The surface this nanobody covers is mostly a helix near the C-terminus of its target, an ArsR family transcriptional regulator. Leucines and serines sit side by side along it, and the flanking residues and the end of an earlier helix complete the patch.

Target sequence: MKNIENLYKSASKAETKLKSLANSNRLMLLCLLQDAPKDVSSLVTASGLSQSVVSQHLAKLKEADVVTADKEGKSIIYKITDPVTLSILSSLYLAYCYPN

Starting nanobody: QVQLQESGGGLVQAGGSLRLSCAASGSISSIGAMGWYRQAPGKQRELVAVIFRRTEAYADSVKGRFTISRDNAKNTVYLQMDSLRPEDTAVYYCNALAKNPQIKLYWGQGTQVTVSS

Here is the predicted structure of the unmutated complex.
């Protein structure tokens, strides 16, 4: 009984994390941030998404503690800071992006 | 198969530094994320740091004190541990996620780090 209850609590935490990543635009932005921390304008240029779409998705990622936003000069720089997310991205990269 | 070998553990006084290394060998066609975990006696294994491509991230308990880095030419990951505290005492394990051709998670044997007060 207690082990099952703890399993459900762990599953709920995992569900929240996975839901934060379950969007192709958010996954694309995370792939771009893998290369380097970037501001919104750099992500717009690299992704081809509108600034409003990029900003909305970054806000969701920040709320989920997947990325942090830091002011550097006049720019706000986003960076992946969640090691669980990095591990998930690695699995997805190996499965879907890396040639067999 | 991929084999992981940790080294660099030992006994150090609080406030000191250690550098752990973990070399990957074997059938290394594709390695994704590499990481460091630790397990103190009687506790669950906990995540310390992960590096994947050009991004690294840390557990809150070590942020600012530990630095993970990777030498891709040597397939080696490092953990620089500064400002060590007695609560950092644990067996440190490295791991790697690799595809060959199935995706598997590989673990090293662990290296003991003991921080004396």
């Amino acid at each position: 009984m207690k082990n099952i209850e703890n399993l459900y609590k762990s599953a709920s935490k995992a569900e929240t994390k996975l839901k934060s990543l379950a969007n192709s635009n958010r996954l694309m932005l995370l792939c771009l941030l893998q290369d380097a921390p970037k501001d919104v304008s750099s992500l717009v240029t690299a992704s081809g998404l509108s600034q409003s779409v990029v900003s909305q998705h970054l806000a969701k990622l920040k709320e989920a503690d997947v990325v942090t936003a830091d002011k550097e000069g006049k720019s706000i720089i986003y960076k992946i800071t969640d090691p669980v997310t990095l591990s998930i991205l690695s699995s997805l990269y190996l499965a879907y992006c890396y040639p067999n | 198969q991929v084999q992981l070998q940790e080294s660099g553990g030992g006994l150090v006084q609080a406030g000191g530094s250690l550098r752990l290394s973990c070399a990957a060998s074997g059938s290394i066609s594709s390695i994704g994320a590499m990481g460091w975990y630790r397990q103190a006696p009687g506790k669950q294994r906990e995540l310390v740091a992960v590096i994947f491509r050009r991004t690294e991230a840390y557990a809150d308990s070590v942020k600012g004190r530990f630095t993970i880095s990777r030498d891709n030419a040597k397939n080696t990951v490092y953990l620089q541990m500064d400002s060590l505290r007695p609560e950092d005492t644990a067996v440190y394990y490295c791991n790697a996620l690799a595809k060959n051709p199935q995706i598997k998670l590989y673990w090293g044997q662990g290296t003991q780090v003991t921080v004396s007060s």

The structures and binding effects here, however plausible, are computed rather than measured. Numbering is sequential along each chain, not an antibody scheme. The starting nanobody is the first running best.

The first design pairs F52Y with Y58M, both in CDR2. Binder F52 lies against target Q34, L86, L89, S90 and Y93, while Y58 grazes target T81 and P83. This variant is predicted to bind less tightly than the running best. Y52 loses target Y93, and M58 grazes only P83. The added hydroxyl may fit poorly, but either swap could be responsible.

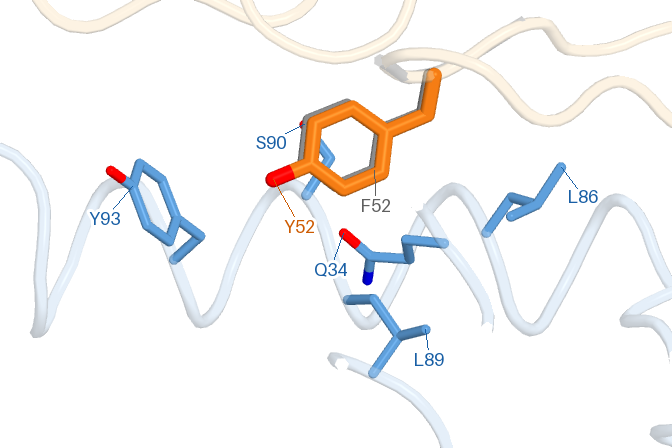
F52Y, with the old side chain gray, the new one orange, and target Q34, L86, L89, S90 and Y93 blue. These views use one predicted model apiece and draw its polar contacts as dashes; some don't hold up in repeat predictions, and the text doesn't count them.

I103F changes a CDR3 isoleucine resting on target L94 and A95. Against the running best, the variant is at a predicted disadvantage. The ring keeps only L94, and although new contacts form elsewhere, binder S29 and K99 lose hydrogen bonds to target Y98 and L94. The extra bulk probably shifts this edge of the interface.

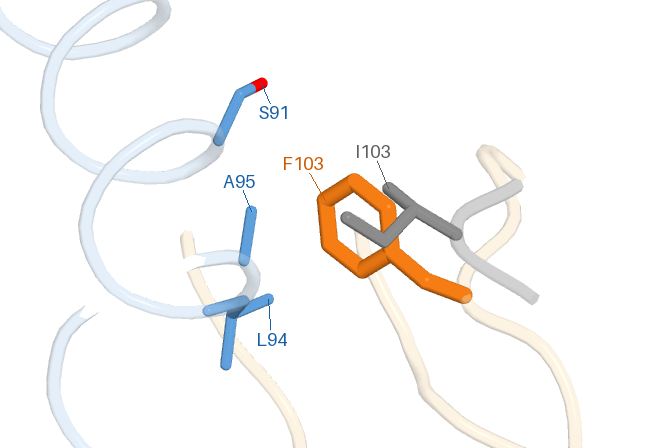
I103F beside target S91, L94 and A95.

A33Y enlarges a CDR1 residue whose backbone hydrogen-bonds to target S90. In the prediction, it looks neither better nor worse than the running best. The tyrosine keeps that bond, which needs no particular side chain, and adds packing against S87 and S90 to no evident benefit.

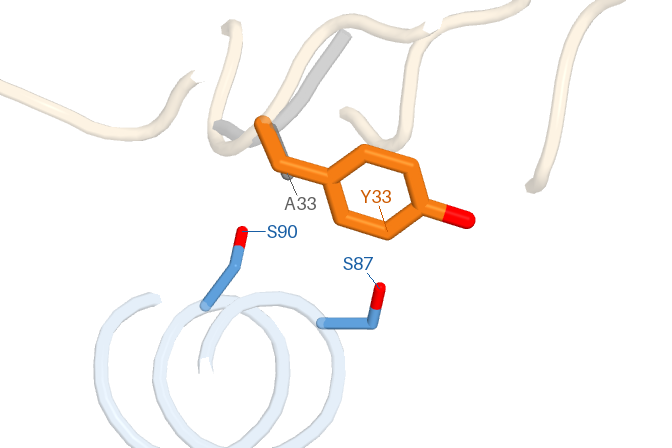
A33Y beside target S87 and S90.

S30K replaces a CDR1 serine touching target Y98. Bottom line: predicted binding is about unchanged. The lysine meets target L94 instead, while binder K99 stops packing there and S29 loses its hydrogen bond, so gains and losses may cancel.

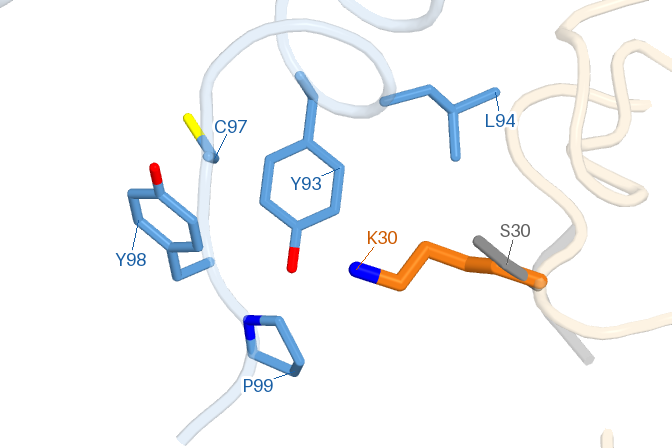
S30K with target Y93, L94, C97, Y98 and P99.

F52R puts a charge where the ring meets target Q34, L86, L89, S90 and Y93. The variant is expected to bind less tightly than the running best. Arginine hydrogen-bonds to Q34, and binder R53 gains a salt bridge to target D35, but position 52 loses both leucines. Polar contacts apparently cannot replace that hydrophobic packing.

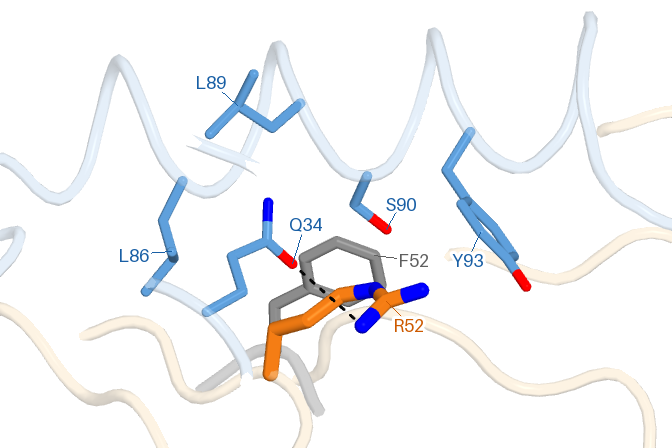
F52R among target Q34, L86, L89, S90 and Y93.

S29D and L97T come together. The backbone of binder S29 hydrogen-bonds to target Y98, and L97, in CDR3, covers target S90, S91 and L94. Against the running best, the computed result is a tie. D29 has no stable contact and T97 keeps only L94, suggesting that leucine's packing over the two serines is worth little.

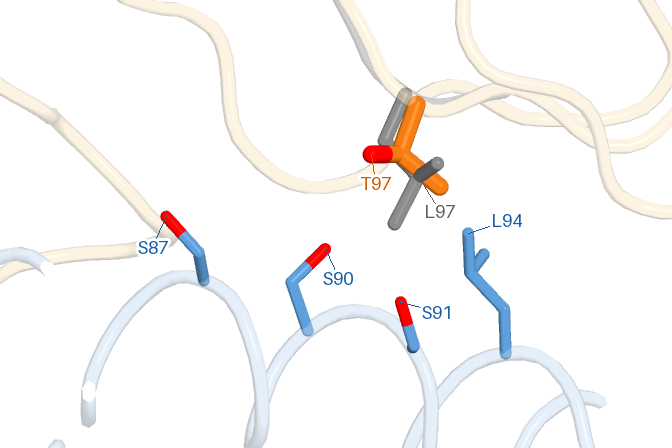
L97T facing target S87, S90, S91 and L94.

F52V trades the ring between target Q34 and the main helix for a short, branched side chain. As modelled, this looks like a worse binder than the running best. No reliable bound arrangement emerges, so there are no contacts to interpret, though valine is plausibly too short for the gap.

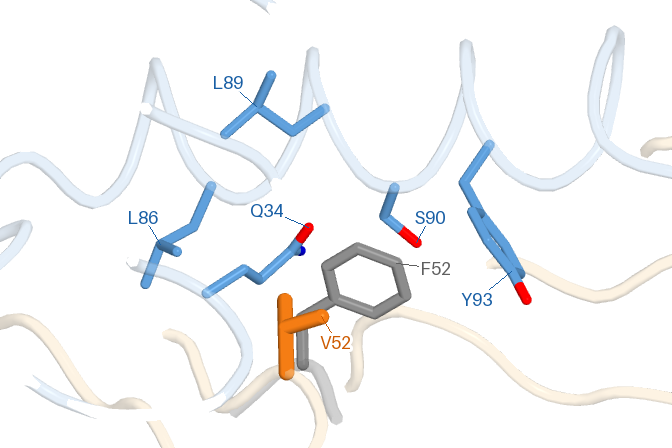
F52V with target Q34, L86, L89, S90 and Y93.

L97N puts an amide where the leucine covers target S90, S91 and L94. The upshot is improved predicted binding, and this becomes the running best. Asparagine hydrogen-bonds to both serines and the S91 backbone while still touching L94. It is close to leucine in size and probably satisfies polar groups that leucine only covers and the shorter threonine misses.

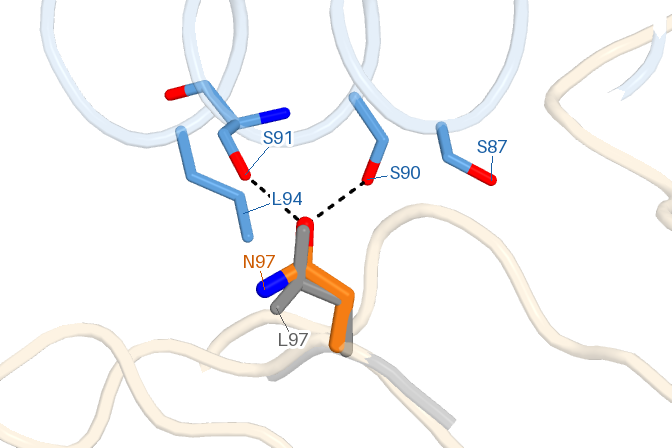
L97N facing target S87, S90, S91 and L94.

On that background come S30R and, in CDR2, E56D. Binder S30 now just brushes target L94, and E56 brushes I80 and L86. The pair is predicted to bind more tightly than the running best, and both swaps carry forward. R30 lies against target Y93, L94 and P99 and hydrogen-bonds to Y93 and the C97 backbone, while D56 remains marginal. Arginine's reach and multiple hydrogen-bond donors make it the likelier contributor, but neither swap is tested alone.

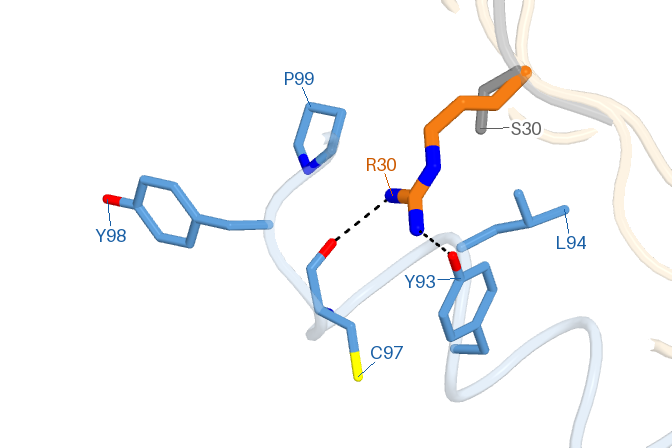
S30R with target Y93, L94, C97, Y98 and P99.

F52P removes a ring that now contacts target Q34, L89, S90 and Y93. The predicted advantage goes to the running best, by a wide margin. The variant cannot be placed on the target with confidence. Proline lacks the ring's broad surface and may also distort the CDR2 backbone.

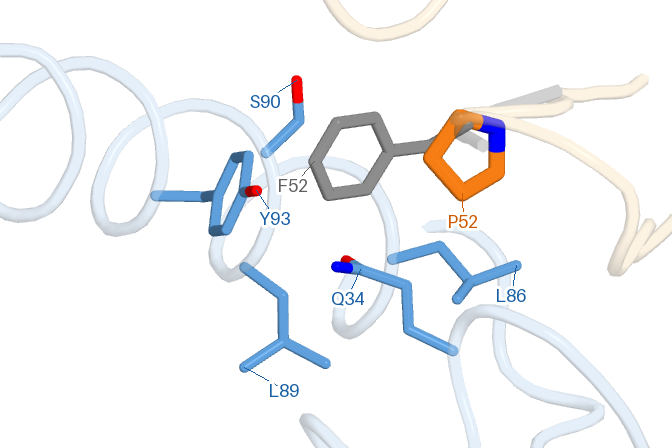
F52P with target Q34, L86, L89, S90 and Y93.

F52I offers those same four target residues an aliphatic side chain. In the prediction it looks like a far worse binder. Isoleucine touches Q34, L86 and S90 but misses L89 and Y93. Binder R54 loses its salt bridge to target D35, although D56 gains one to target K79. Hydrophobicity alone seems insufficient here.

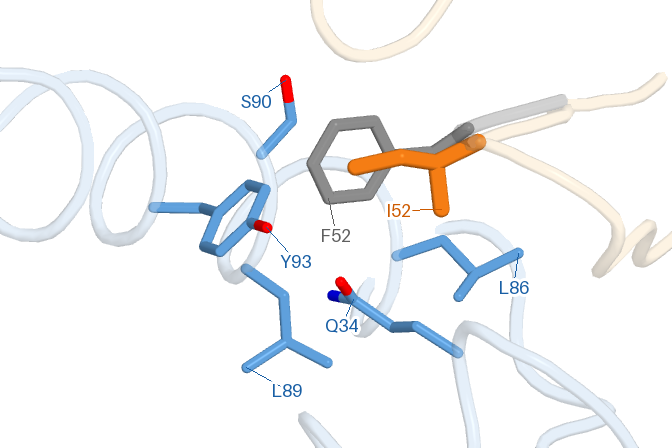
F52I among target Q34, L86, L89, S90 and Y93.

G32A adds a methyl to a CDR1 glycine that skims target S90 and L94. Bottom line: computed binding stays about level, and the glycine is kept. Alanine sits more fully against both residues, but the added contact is presumably too small to matter.

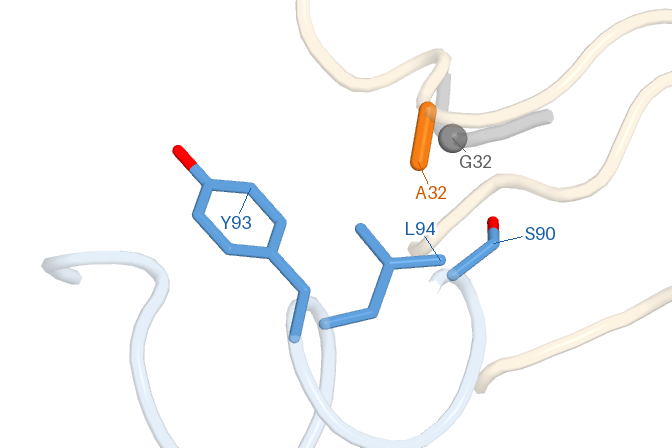
G32A near target S90, Y93 and L94.

V50A and Y58T shrink two CDR2 residues. V50 rests on target P83 and L86, and Y58 grazes T81 and P83. The variant is predicted to bind less tightly than the running best. Both new residues keep the same partners, while contacts shift elsewhere, including binder R30 leaving target L94. Looser packing is plausible, but the two effects cannot be separated.

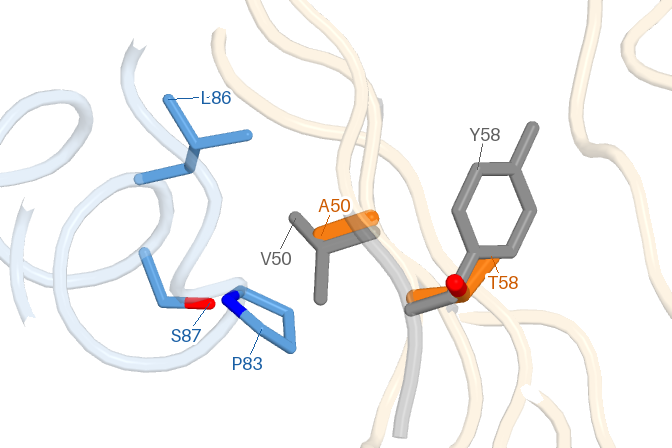
V50A and Y58T with target P83, L86 and S87.

F52T puts a small polar residue in place of the ring touching target Q34, L89, S90 and Y93. The running best holds a large predicted advantage. Threonine reaches only L86, and new polar contacts from binder D56 and K99 apparently cannot make up for the lost packing.

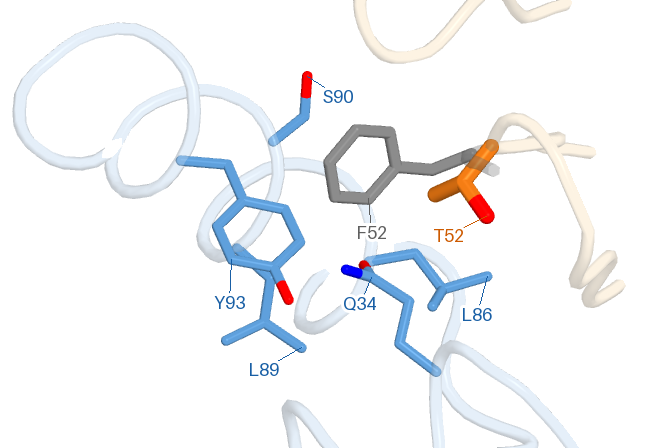
F52T among target Q34, L86, L89, S90 and Y93.

L105E changes a CDR3 leucine with no lasting target contact. As modelled, it looks like a better binder, and it becomes the running best. The glutamate makes no lasting contact either, though binder K99 now takes over from R30 against target L94. The contacts do not really explain the gain, which might come from loop positioning or charge.

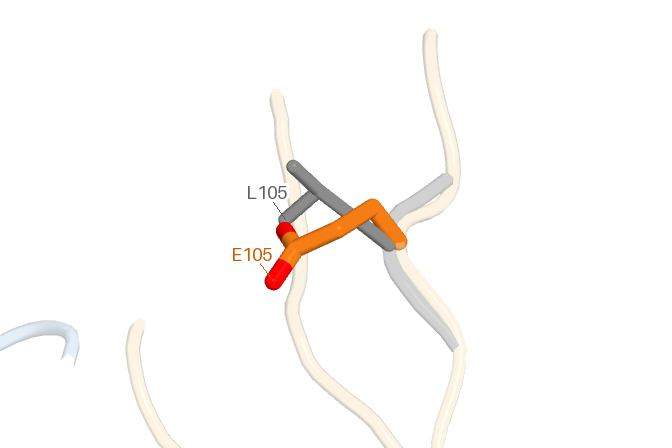
L105E, with no target residue close enough to draw.

S29D comes alone this time, at a serine that no longer holds a stable target contact. The upshot is essentially unchanged predicted binding, so the swap is not kept. Aspartate also stays clear of the target, and binder K99 loses its packing with target L94 at no apparent cost.

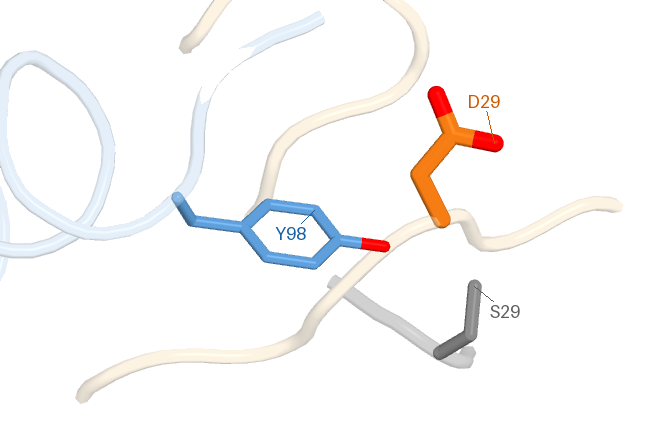
S29D with target Y98.

F52I is now made with E105 in place, again replacing the ring against target Q34, L89, S90 and Y93. It is expected to bind far less tightly than the running best. Isoleucine once more picks up L86 and misses L89 and Y93, and a new hydrogen bond from binder T55 to the target L33 backbone does not compensate. The ring's shape and reach seem to matter.

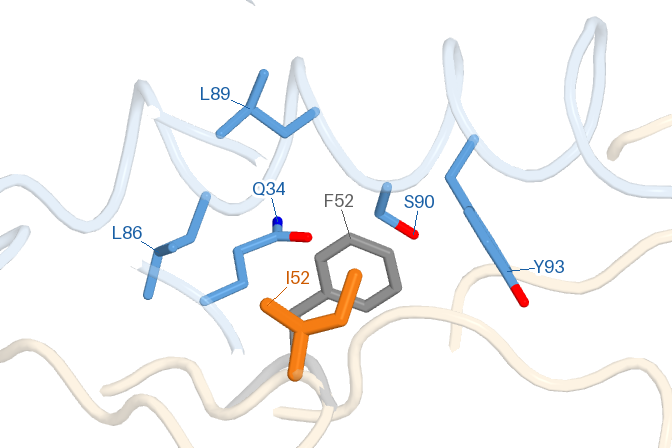
F52I beside target Q34, L86, L89, S90 and Y93.

Y58W enlarges the tyrosine that grazes target T81 and P83. The computed comparison strongly favors the running best. Tryptophan keeps those faint contacts and adds another to target K79, which hardly explains so large a drop. It may disturb the nanobody's own packing, and sensitivity here could also have contributed to both earlier pairs that changed Y58.

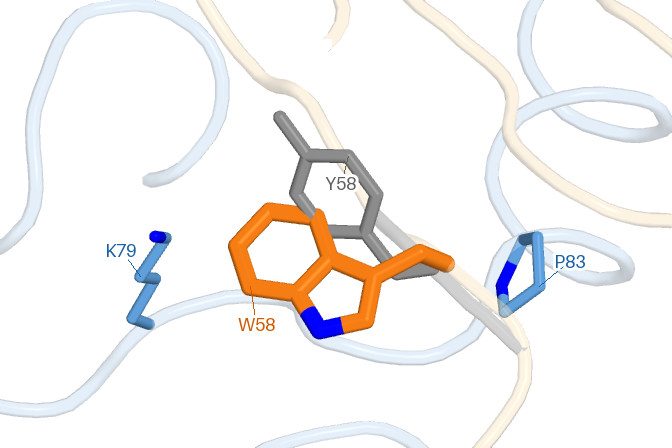
Y58W near target K79 and P83.

Q102G removes a CDR3 side chain that has no consistent target contact. In the prediction it looks neither better nor worse, so the glutamine stays. Glycine is likewise out of contact, and any added flexibility seems tolerated.

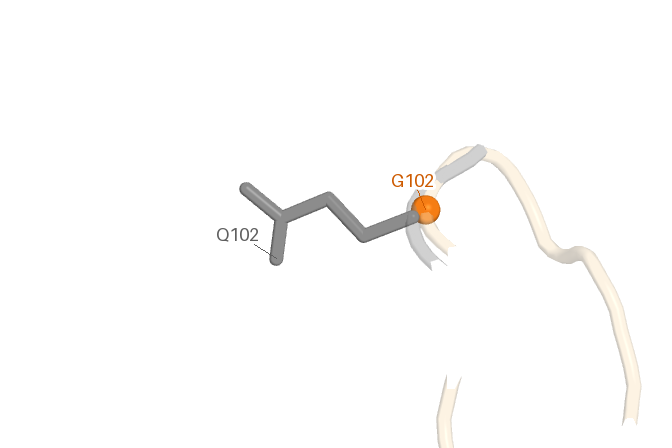
Q102G, with no target residue close enough to draw.

The best design overall carries S30R, E56D, L97N and L105E. It is predicted to bind far better than the start, with a confidently modelled interface.

Final sequence: QVQLQESGGGLVQAGGSLRLSCAASGSISRIGAMGWYRQAPGKQRELVAVIFRRTDAYADSVKGRFTISRDNAKNTVYLQMDSLRPEDTAVYYCNANAKNPQIKEYWGQGTQVTVSS

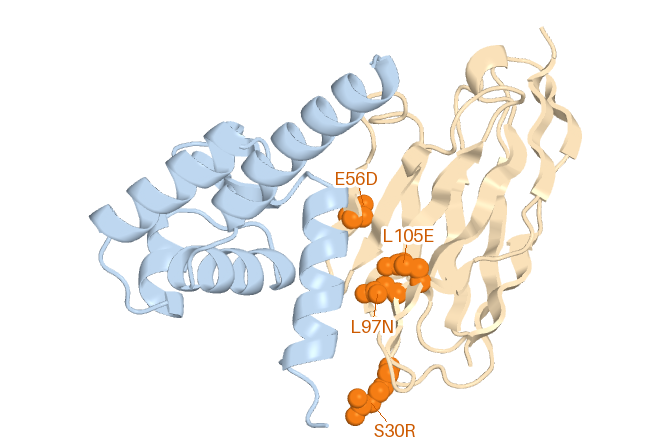
The final complex, with the target pale blue, the binder pale orange and the side chains that differ from the start as orange spheres.

For this target, the predictions favor matching both the hydrophobic and the polar parts of the helix. Binder position 52 wants phenylalanine, spanning target Q34, L89, S90 and Y93, while position 97 does best with asparagine, hydrogen-bonded to target S90 and S91. Arginine at 30 is favored together with aspartate at 56, and in the final model it lies against target Y98 and bonds to the P99 backbone. Glutamate at 105 helps without steady contact.

Around these, the favored design keeps binder L47, V50 and A57 on target P83, and I103 on target L94 and A95. Binder R54 forms a salt bridge with target D35, T55 bonds to the target Q34 backbone, and the A33 backbone bonds to target S90.

The predictions argue against small, branched or charged residues at 52, phenylalanine at 103 and tryptophan at 58, where tyrosine is the safest choice. Simply adding packing at 32 or 33 brings no predicted gain.